# Reading an Antibody Interface on a Charged Helical Target

How does an antibody hold a surface that is mostly charge? The target is a MerR family transcriptional regulator from Ruminococcus, perhaps only one domain of it. The site joins a loop carrying Lys56, Glu58, Arg61 and Lys62 to helices carrying Lys83, Asp86, Asp87, Arg93, Asp97, Arg100 and Asp101. Positive and negative side chains alternate, so a binder's charge can meet a partner or a rival within a short distance. Between them lie small greasy or aromatic patches: Tyr22, Pro59, Tyr60, Leu82 and Leu94.

Every verdict on binding here comes from a predicted score for the interface, and the structures are modelled too; nothing is measured.

Target sequence: MYSVKNLPAEVNSLREVHGCGYEVKDVLTLLSNMMAELKALEECWQLKSWNKEFTKPEPYRKTRLRAARMNGYNAEDVQKLLKDLDDKITQMRLKLDVERDKKNWNQEWQTNG

The binder is an antibody Fv. H: marks its heavy chain and L: its light chain, each numbered sequentially from its first residue.

Starting design: VH: EVKLVESEGGLVQPGSSMKFSCTASGFDFSEYDMAWVRQVPGKGLEWVANINSKGNIKDYLDSLKSRFIISRDNAKNILYLQMSSLKSEDTATYYCARYVSNTVMYYWGQGTTLTVSS VL: DIVMTQSQKFMSTSVGDRVSVTCKASQNVFSYLAWYQQKPGQSPKALIYSASNRFSGVPDRFTGSGSGTDFTLTINNVQSEDLAYFCQQSYDFPWTFGGGTKLEIK

Folding the sequences together gives this model.
């Protein structure tokens, strides 16, 4: 299971660059949106582990990453980090959906008699 | 098992209206974002519209948003596509689909064909 | 709109071959790319999400690679049921699909 705690270390690995890469502000905004969903998904998984009801968060909002005019993050580093984070988010959503679908199937079987 | 079944298609004249429904079973419909995707004969797939689990956020292909309305009834487990002012270029097989995330549609219905012809 | 181009509409191949289906985006979509398989008369089936991750139950003979604008679906040990493949970006609305690549199996 992925943890939100791993994200700060990966953020620190983005190389700062001049006149190239992606705008620092745009990258941080998108990462903030992704980290917010990861945190909400971890909370859902914890509620599920306690056999409690949970509501999946809305998927994170993708925001445009503009080419940097002056201060940017290295493009290759950004692309790798975005993929790593989206993989974690999608994998967590897939696991929660599997657990939700099991619950619904069992309820339908019991009630449709 | 997750199941999505579109209502029957048809042959209609240009300018007509039509409404497709998609009946969902085997999952908690109200927890999932849904989409309509169409496949134009001899061409590829085209995303038409999507709607979030609660039904309050809707997105459309810009060229269609004046004529097409996506909606859902979470009490009945039905997704809808209302189509008006139909044109020959709307001829396609229409699929309803369930999202995994904001990136990919994992479960698809079997499709229903709309033909718009004079 | 982001245009997804699959330059080869048809590819001739044989059972057991290795083939590579390519997909090019008109602008950077990072890794927000999925691959779908479609058999005649059937709806699409999702194979790959986020450019390279297989869905559960998808055989490991399917491998997705690439990022940014250039993506590849590699199919090892082509089977007789391997038919048509589409890429799809989900970076920016409208979400768009490639035109598809059909395998013609000898």
């Amino acid at each position: 299971m992925y943890s939100v705690k791993n994200l700060p270390a990966e953020v620190n690995s983005l190389r700062e660059v001049h006149g190239c890469g992606y705008e620092v502000k745009d990258v941080l905004t998108l990462l903030s949106n992704m980290m917010a969903e990861l945190k909400a998904l971890e909370e859902c998984w914890q509620l599920k582990s306690w056999n409690k009801e949970f509501t999946k968060p809305e998927p994170y909002r993708k925001t445009r990453l503009r080419a940097a005019r002056m201060n940017g993050y290295n493009a290759e580093d950004v692309q790798k980090l975005l993929k790593d984070l989206d993989d974690k988010i999608t994998q967590m959503r897939l696991k929660l959906d599997v657990e939700r679908d099991k619950k619904n199937w069992n309820q339908e079987w019991q009630t449709n008699g | 098992e997750v199941k999505l079944v579109e209502s029957e298609g048809g042959l209609v004249q240009p300018g007509s209206s039509m409404k497709f429904s998609c009946t969902a079973s085997g999952f908690d419909f109200s927890e999932y974002d849904m989409a309509w995707v169409r496949q134009v004969p001899g061409k590829g797939l085209e995303w038409v519209a999507n709607i979030n689990s609660k039904g309050n956020i809707k997105d459309y292909l810009d060229s269609l948003k004046s004529r097409f309305i996506i909606s859902r009834d979470n009490a009945k487990n039905i997704l809808y596509l209302q189509m008006s002012s139909l044109k020959s270029e709307d001829t396609a097989t229409y699929y309803c689909a369930r999202y995994v995330s904001n990136t990919v549609m994992y479960y698809w219905g079997q499709g229903t064909t709309l033909t718009v012809s004079s | 709109d982001i245009v997804m181009t699959q330059s080869q509409k048809f590819m001739s191949t044989s059972v057991g071959d290795r083939v590579s289906v390519t997909c090019k985006a008109s602008q950077n979509v990072f890794s927000y790319l999925a691959w779908y398989q479609q058999k005649p008369g059937q709806s699409p089936k999702a194979l790959i999400y986020s450019a390279s991750n297989r869905f559960s139950g998808v055989p490991d003979r399917f491998t997705g690679s690439g990022s940014g604008t250039d993506f590849t679906l590699t199919i090892n040990n082509v089977q007789s049921e391997d038919l048509a493949y589409f890429c799809q970006q989900s970076y920016d609305f409208p979400w768009t699909f490639g035109g598809g690549t059909k395998l013609e199996i000898k």

## The light-chain tyrosines

L:Tyr49 is a framework residue beside CDR-L2. What happens when Y49T shortens it? The variant comes out far behind in the prediction. Tyrosine packs on target Thr90 and Leu94, whereas the model finds no trustworthy placement for the threonine. Probably the small side chain cannot replace the ring's surface. The starting design remains the current lead.

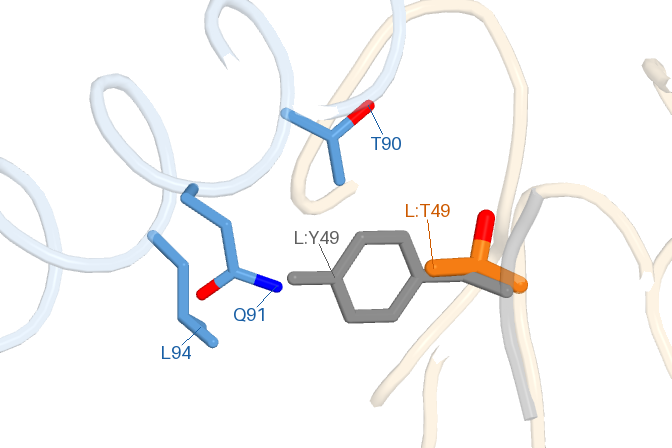
Close-up of L:Y49T, with the old side chain gray, the new one orange and target residues Thr90, Gln91 and Leu94 blue. The close-ups each come from a single predicted structure, whose polar contacts are dashed; the discussion ignores those that don't recur across predictions.

Does the same change matter in CDR-L1, as L:Y32T? Predicted affinity falls sharply. L:Tyr32 lies against target Tyr60, Lys62 and Asp86 and hydrogen-bonds to Tyr60. The threonine variant has no reliable pose to compare, but loss of the broad aromatic face is a likely cause. The lead is unchanged.

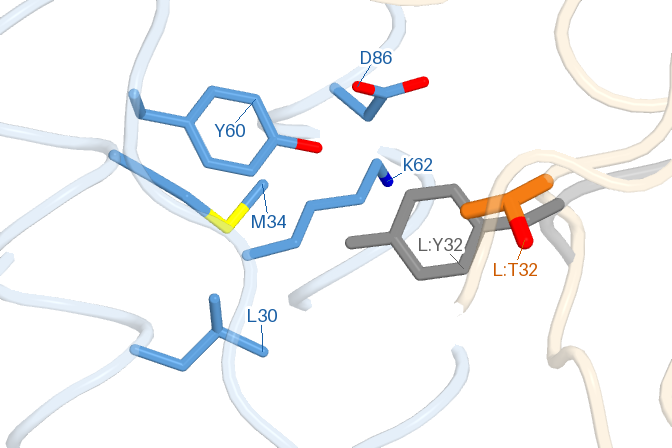
Close-up of L:Y32T, with target residues Leu30, Met34, Tyr60, Lys62 and Asp86.

## CDR-H1, CDR-H3 and the light-chain loops

Now three loops change together: H:Y32W in CDR-H1, L:N28G in CDR-L1 and L:S52R in CDR-L2. Can the interface absorb all three? The variant lands far behind in the prediction. In the lead, H:Tyr32 packs on target Asp97 and Arg100 and hydrogen-bonds to Asp101 and the backbone of Asp97; L:Asn28 bonds to Tyr22 and Gln79, and L:Ser52 to Lys83. None of the replacements is placed reliably. Arginine facing Lys83 may repel it, but the bundle cannot show which change does the harm. The lead stands.

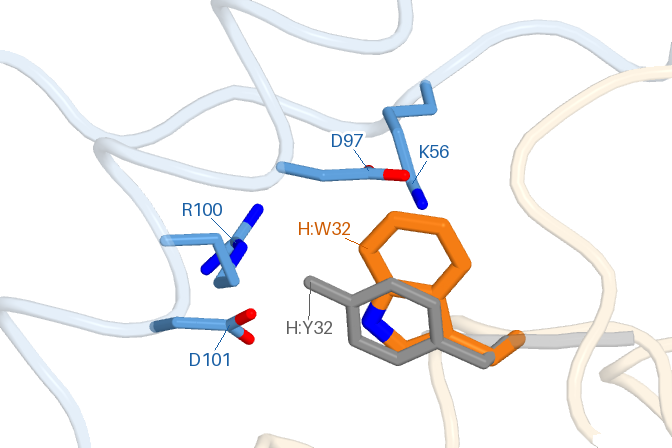
Close-up of H:Y32W, laid onto the earlier design's pose, with target residues Lys56, Asp97, Arg100 and Asp101.

What if the changes are milder: H:N102S/H:T103S in CDR-H3 with L:F55L in CDR-L2? This variant still comes out behind, by a plain margin. H:Asn102 packs on target Pro59; its serine replacement hydrogen-bonds to Thr90 instead. H:Thr103 has only a faint contact with Lys62, which serine loses. L:Phe55 packs on Leu94, while leucine just grazes it. Less greasy contact may explain the drop, though no single change can be blamed. Nothing carries forward.

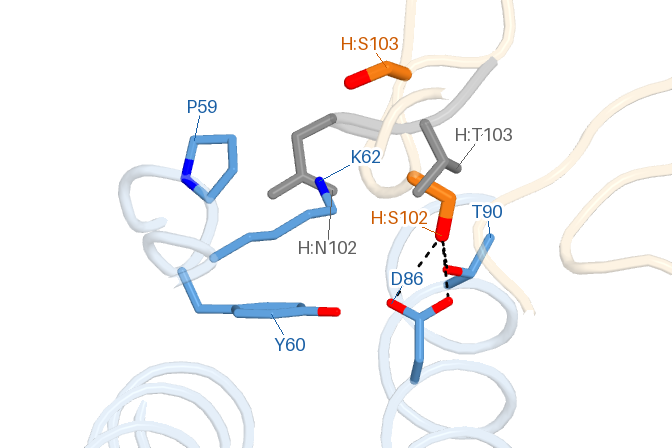
Close-up of H:N102S/H:T103S, with target residues Pro59, Tyr60, Lys62, Asp86 and Thr90.

Would a more polar side chain serve at L:Tyr32, as in Y32N? Predicted affinity again drops a long way. Asparagine hydrogen-bonds to target Lys62, but the packing on Tyr60, Lys62 and Asp86 is gone. The whole pose shifts: H:Tyr32 gives up its bonds to Asp101 and the backbone of Asp97, gaining others to Lys56 and the side chain of Asp97. One polar contact seems a poor exchange for an aromatic ring. The lead stays put.

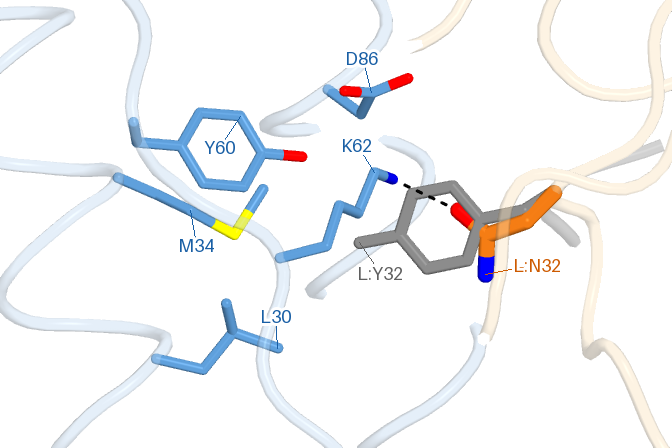
Close-up of L:Y32N, with target residues Leu30, Met34, Tyr60, Lys62 and Asp86.

Next come H:N102E in CDR-H3, L:Y49R in the framework and L:F55Y in CDR-L2. How does the trio fare? Far behind, by the prediction. The lead's three residues pack on target Pro59, on Thr90 and Leu94, and on Leu94 respectively; none of the new side chains has a dependable position. Charge placed against these largely uncharged contacts is a plausible problem, but the changes cannot be separated. The lead holds.

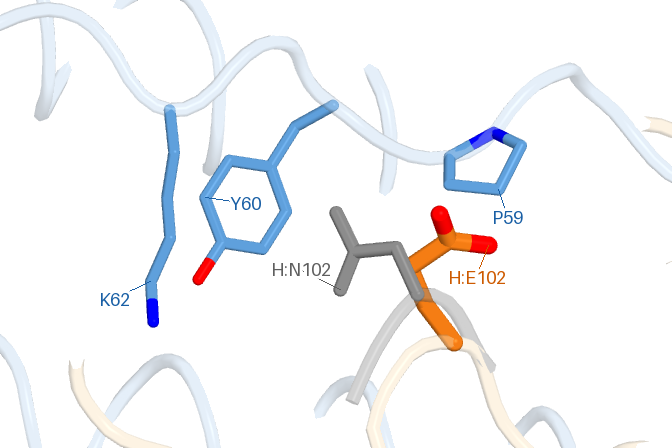
Close-up of H:N102E, with target residues Pro59, Tyr60 and Lys62.

## CDR-L2 and its neighbors

Consider L:S52D, a single change in CDR-L2. What does an acid do here? Predicted affinity rises, plainly. Serine hydrogen-bonds to target Lys83; aspartate forms a salt bridge with that lysine, though it also sits near the like-charged Asp87. The attraction apparently outweighs the repulsion. This variant becomes the current lead, so L:Asp52 is carried forward.

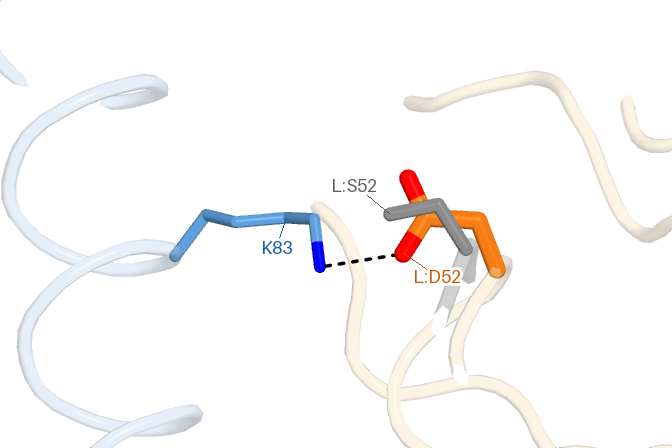
Close-up of L:S52D, with target residue Lys83.

On that lead, can CDR-H1 take H:E31Q/H:Y32W, with H:K54Q in CDR-H2? The variant comes out behind in the prediction. H:Gln31 still packs on target Arg100 but lacks glutamate's salt bridge with it, and the backbone bond to Lys56 disappears. H:Trp32 still packs on Asp97 but loses the tyrosine's hydrogen bonds to Asp101 and the backbone of Asp97. Position 54 has no steady target contact either way. Lost charge pairing and polar contact fit the decline, without dividing the blame. The lead is kept.

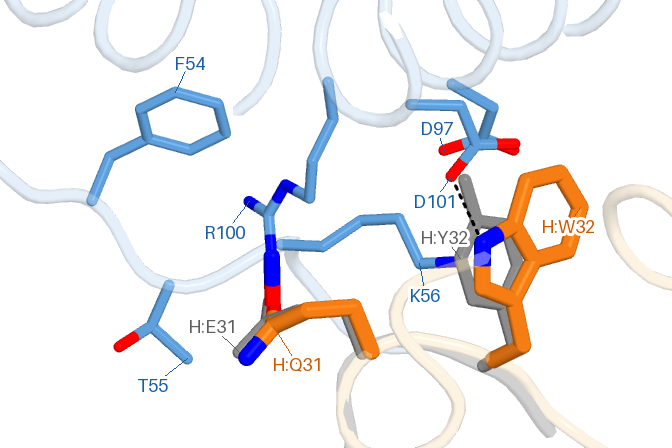
Close-up of H:E31Q/H:Y32W, with target residues Phe54, Thr55, Lys56, Asp97, Arg100 and Asp101.

How much can the small CDR-L2 change L:N53S matter? Enough to put the variant plainly behind in the prediction. Yet serine keeps the hydrogen bond to target Asp87. Elsewhere, H:Tyr32 loses its bond to the backbone of Asp97, while the backbone of H:Val100 gains one to Arg93. These contacts do not clearly explain the result. L:Asn53 stays.

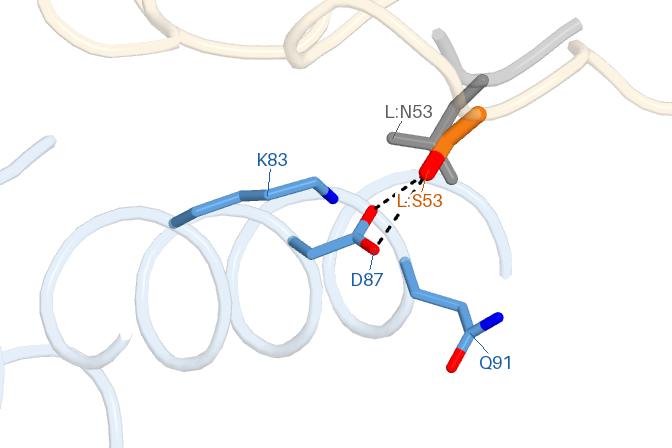
Close-up of L:N53S, with target residues Lys83, Asp87 and Gln91.

What if L:Tyr49 loses its side chain altogether, as Y49G? Predicted affinity falls steeply. Tyrosine's packing on target Thr90 and Leu94 vanishes, and glycine has no steady contact. L:Asn53 also loses its bond to Asp87. H:Asn102 gains hydrogen bonds, from its side chain to the backbone of Tyr60 and from its backbone to Lys62, but they do not rescue the variant. Missing aromatic surface is again the simplest inference. The lead remains.

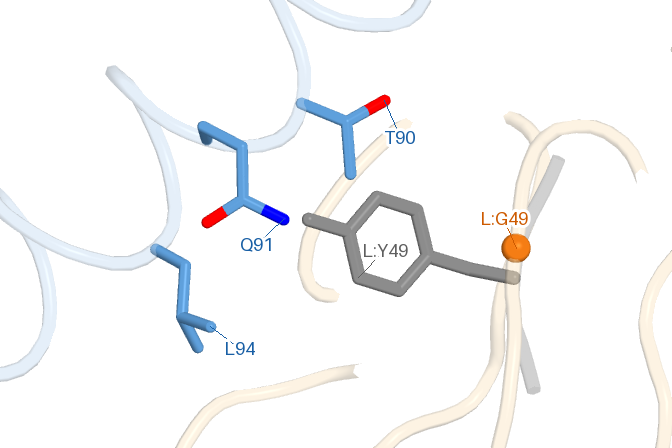
Close-up of L:Y49G, with target residues Thr90, Gln91 and Leu94.

## CDR-H3 and the edge of CDR-L3

Three CDR-H3 changes arrive together: H:Y99I/H:S101G/H:Y106K. Does the loop tolerate them? The variant comes out ahead in the prediction, by a plain margin. Position 99 has no steady target contact before or after. H:Ser101 packs on target Pro59, while glycine only brushes Pro59, Lys62 and Arg93; H:Lys106 gains a slight touch on Leu94. The backbone of H:Asn102 also gains a hydrogen bond to Lys62. These modest shifts do not account for the gain or credit any one change. All three join L:Asp52 in the new lead.

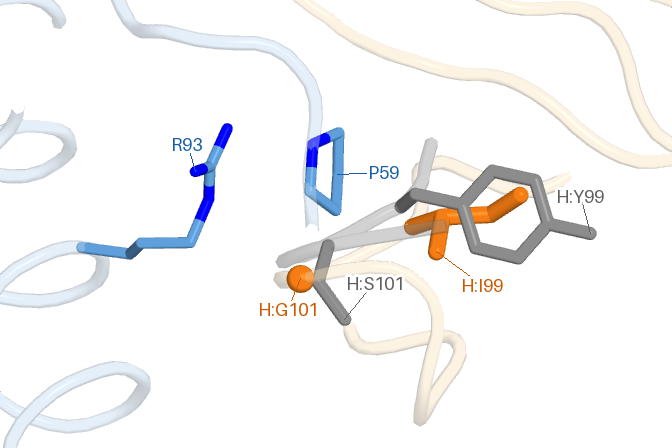
Close-up of H:Y99I/H:S101G, with target residues Pro59 and Arg93.

What follows when H:N102S in CDR-H3 joins L:D52S in CDR-L2 and L:F93N in CDR-L3? Predicted affinity falls heavily. H:Ser102 still packs on target Pro59, but the backbone bond to Lys62 is lost. L:Ser52 keeps a hydrogen bond to Lys83 in place of the salt bridge. L:Phe93's faint touch on Arg61 disappears, as do salt bridges from H:Asp28 to Arg100 and from H:Asp59 to Arg61. Weaker charge pairing is a reasonable reading, but the changes are mixed. The lead survives.

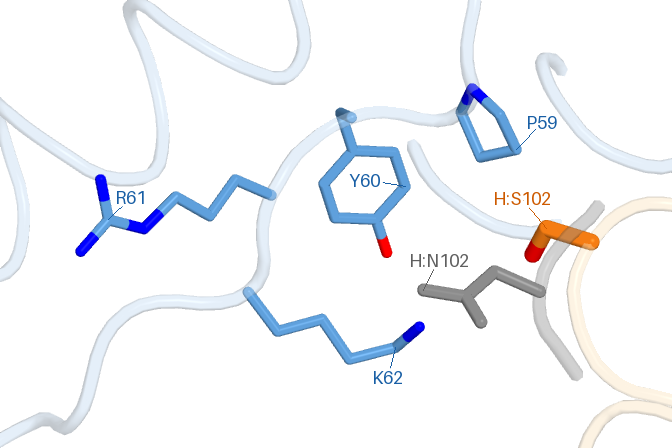
Close-up of H:N102S, with target residues Pro59, Tyr60, Arg61 and Lys62.

Is L:F93N harmful by itself? The prediction puts this variant level with the lead. Phenylalanine only grazes target Arg61, and asparagine has no steady contact, so little seems to be at stake. The previous loss therefore probably lies with the other two changes, alone or together. With no gain, L:Phe93 is retained.

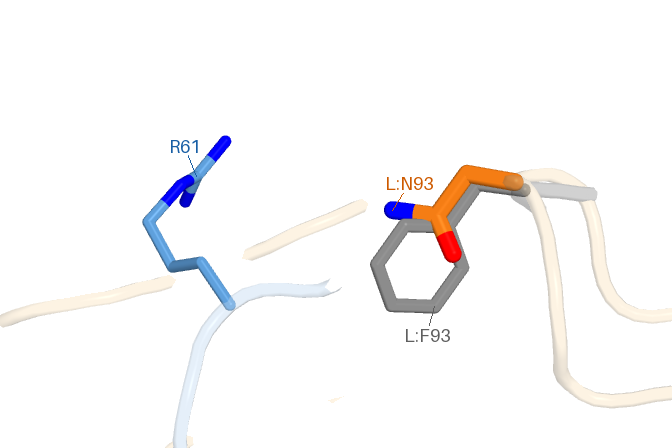
Close-up of L:F93N, with target residue Arg61.

## CDR-H1 and CDR-H3 revisited

Can H:D28E/H:Y32L in CDR-H1 and L:Y91F in CDR-L3 preserve the interface? The variant falls far behind in the prediction. H:Asp28 packs on and pairs with target Arg100; the longer glutamate has no steady contact. H:Leu32 merely touches Lys56 and Asp97, losing the tyrosine's bond to Asp101. L:Phe91 loses the bond to the backbone of Thr63 and most of the packing on Lys62. H:Arg98 gains a salt bridge with Asp97, without offsetting the losses. Both tyrosine replacements lack a hydroxyl, a likely but unisolated factor. The lead is unaltered.

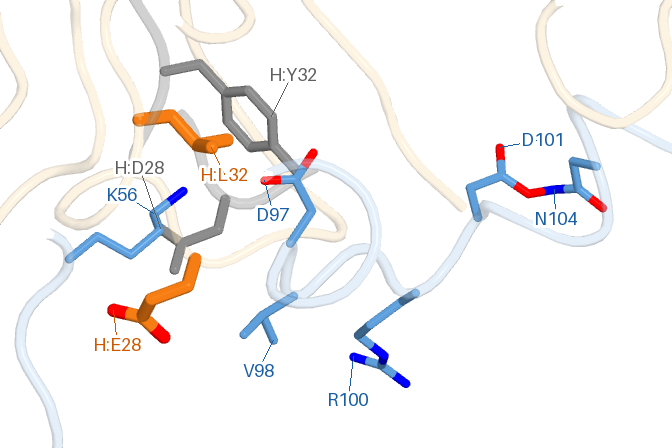
Close-up of H:D28E/H:Y32L, with target residues Lys56, Asp97, Val98, Arg100, Asp101 and Asn104.

H:Gly101 in CDR-H3 touches the target only lightly. Could H:G101L use that space better? No: predicted affinity drops sharply. Glycine brushes target Pro59, Lys62 and Arg93, but leucine cannot be placed with confidence. Its bulk may not fit, though the contacts cannot confirm this. Glycine stays in the lead.

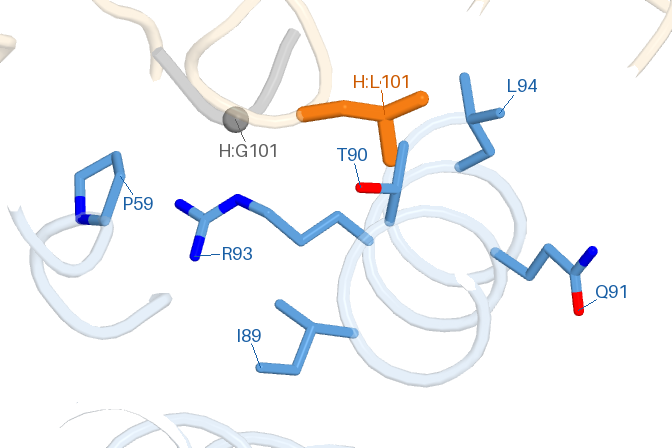
Close-up of H:G101L, laid onto the earlier design's pose, with target residues Pro59, Ile89, Thr90, Gln91, Arg93 and Leu94.

Finally, do the conservative changes H:E31D in CDR-H1, H:K54T in CDR-H2 and H:N102T in CDR-H3 pass unnoticed? They leave the variant far behind in the prediction. H:Asp31 keeps all of glutamate's contacts with target Lys56 and Arg100, and position 54 remains without steady contact. H:Thr102 still packs on Pro59 but loses the backbone bond to Lys62. H:Asp28 and H:Asp59 lose their salt bridges with Arg100 and Arg61. Weaker charge pairing may contribute; its origin is unresolved. The lead does not change.

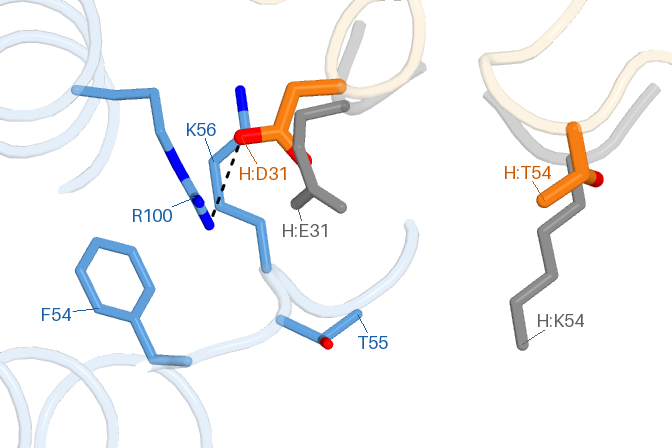
Close-up of H:E31D/H:K54T, with target residues Phe54, Thr55, Lys56 and Arg100.

The best design overall therefore carries L:S52D and H:Y99I/H:S101G/H:Y106K, and comes out far ahead of the start in the prediction.

Final design: VH: EVKLVESEGGLVQPGSSMKFSCTASGFDFSEYDMAWVRQVPGKGLEWVANINSKGNIKDYLDSLKSRFIISRDNAKNILYLQMSSLKSEDTATYYCARIVGNTVMKYWGQGTTLTVSS VL: DIVMTQSQKFMSTSVGDRVSVTCKASQNVFSYLAWYQQKPGQSPKALIYSADNRFSGVPDRFTGSGSGTDFTLTINNVQSEDLAYFCQQSYDFPWTFGGGTKLEIK

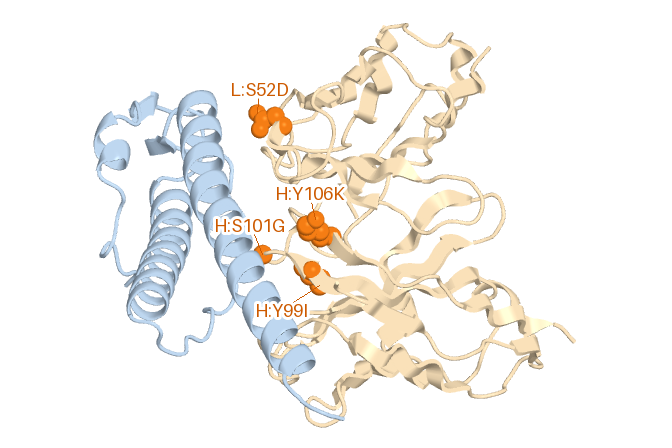
The whole final complex, with the target pale blue, the binder pale orange and side chains that differ from the start shown as orange spheres.

## What this target wants from a binder

The predictions favor aromatic anchors in the light chain. Tyrosine at L:49 covers Thr90 and Leu94, and tyrosine at L:32 covers Tyr60, Lys62 and Asp86; every replacement tried at either position falls far behind, though arginine at L:49 is tested only in a bundle. L:Phe55 also appears useful against Leu94, with the same caution.

They also favor acids facing the target's basic residues. L:Asp52 opposite Lys83 has the clearest support, from a single change. H:Asp28 and H:Glu31 near Arg100, and H:Asp59 near Arg61, fit the pattern, but their roles are not isolated. H:Tyr32 combines packing with hydrogen bonding beside Asp97 and Asp101, and variants with tryptophan or leucine there all trail, always alongside other changes.

In CDR-H3, glycine at H:101 is favored over leucine, while its advantage over serine is unproven. H:Asn102 looks worth keeping, again from bundles only. L:Asn53 is favored over serine for reasons the contacts leave open, and L:93 appears tolerant. What the predictions warn against is trimming the tyrosine anchors, adding bulk at H:101, or giving up acids that face lysine and arginine.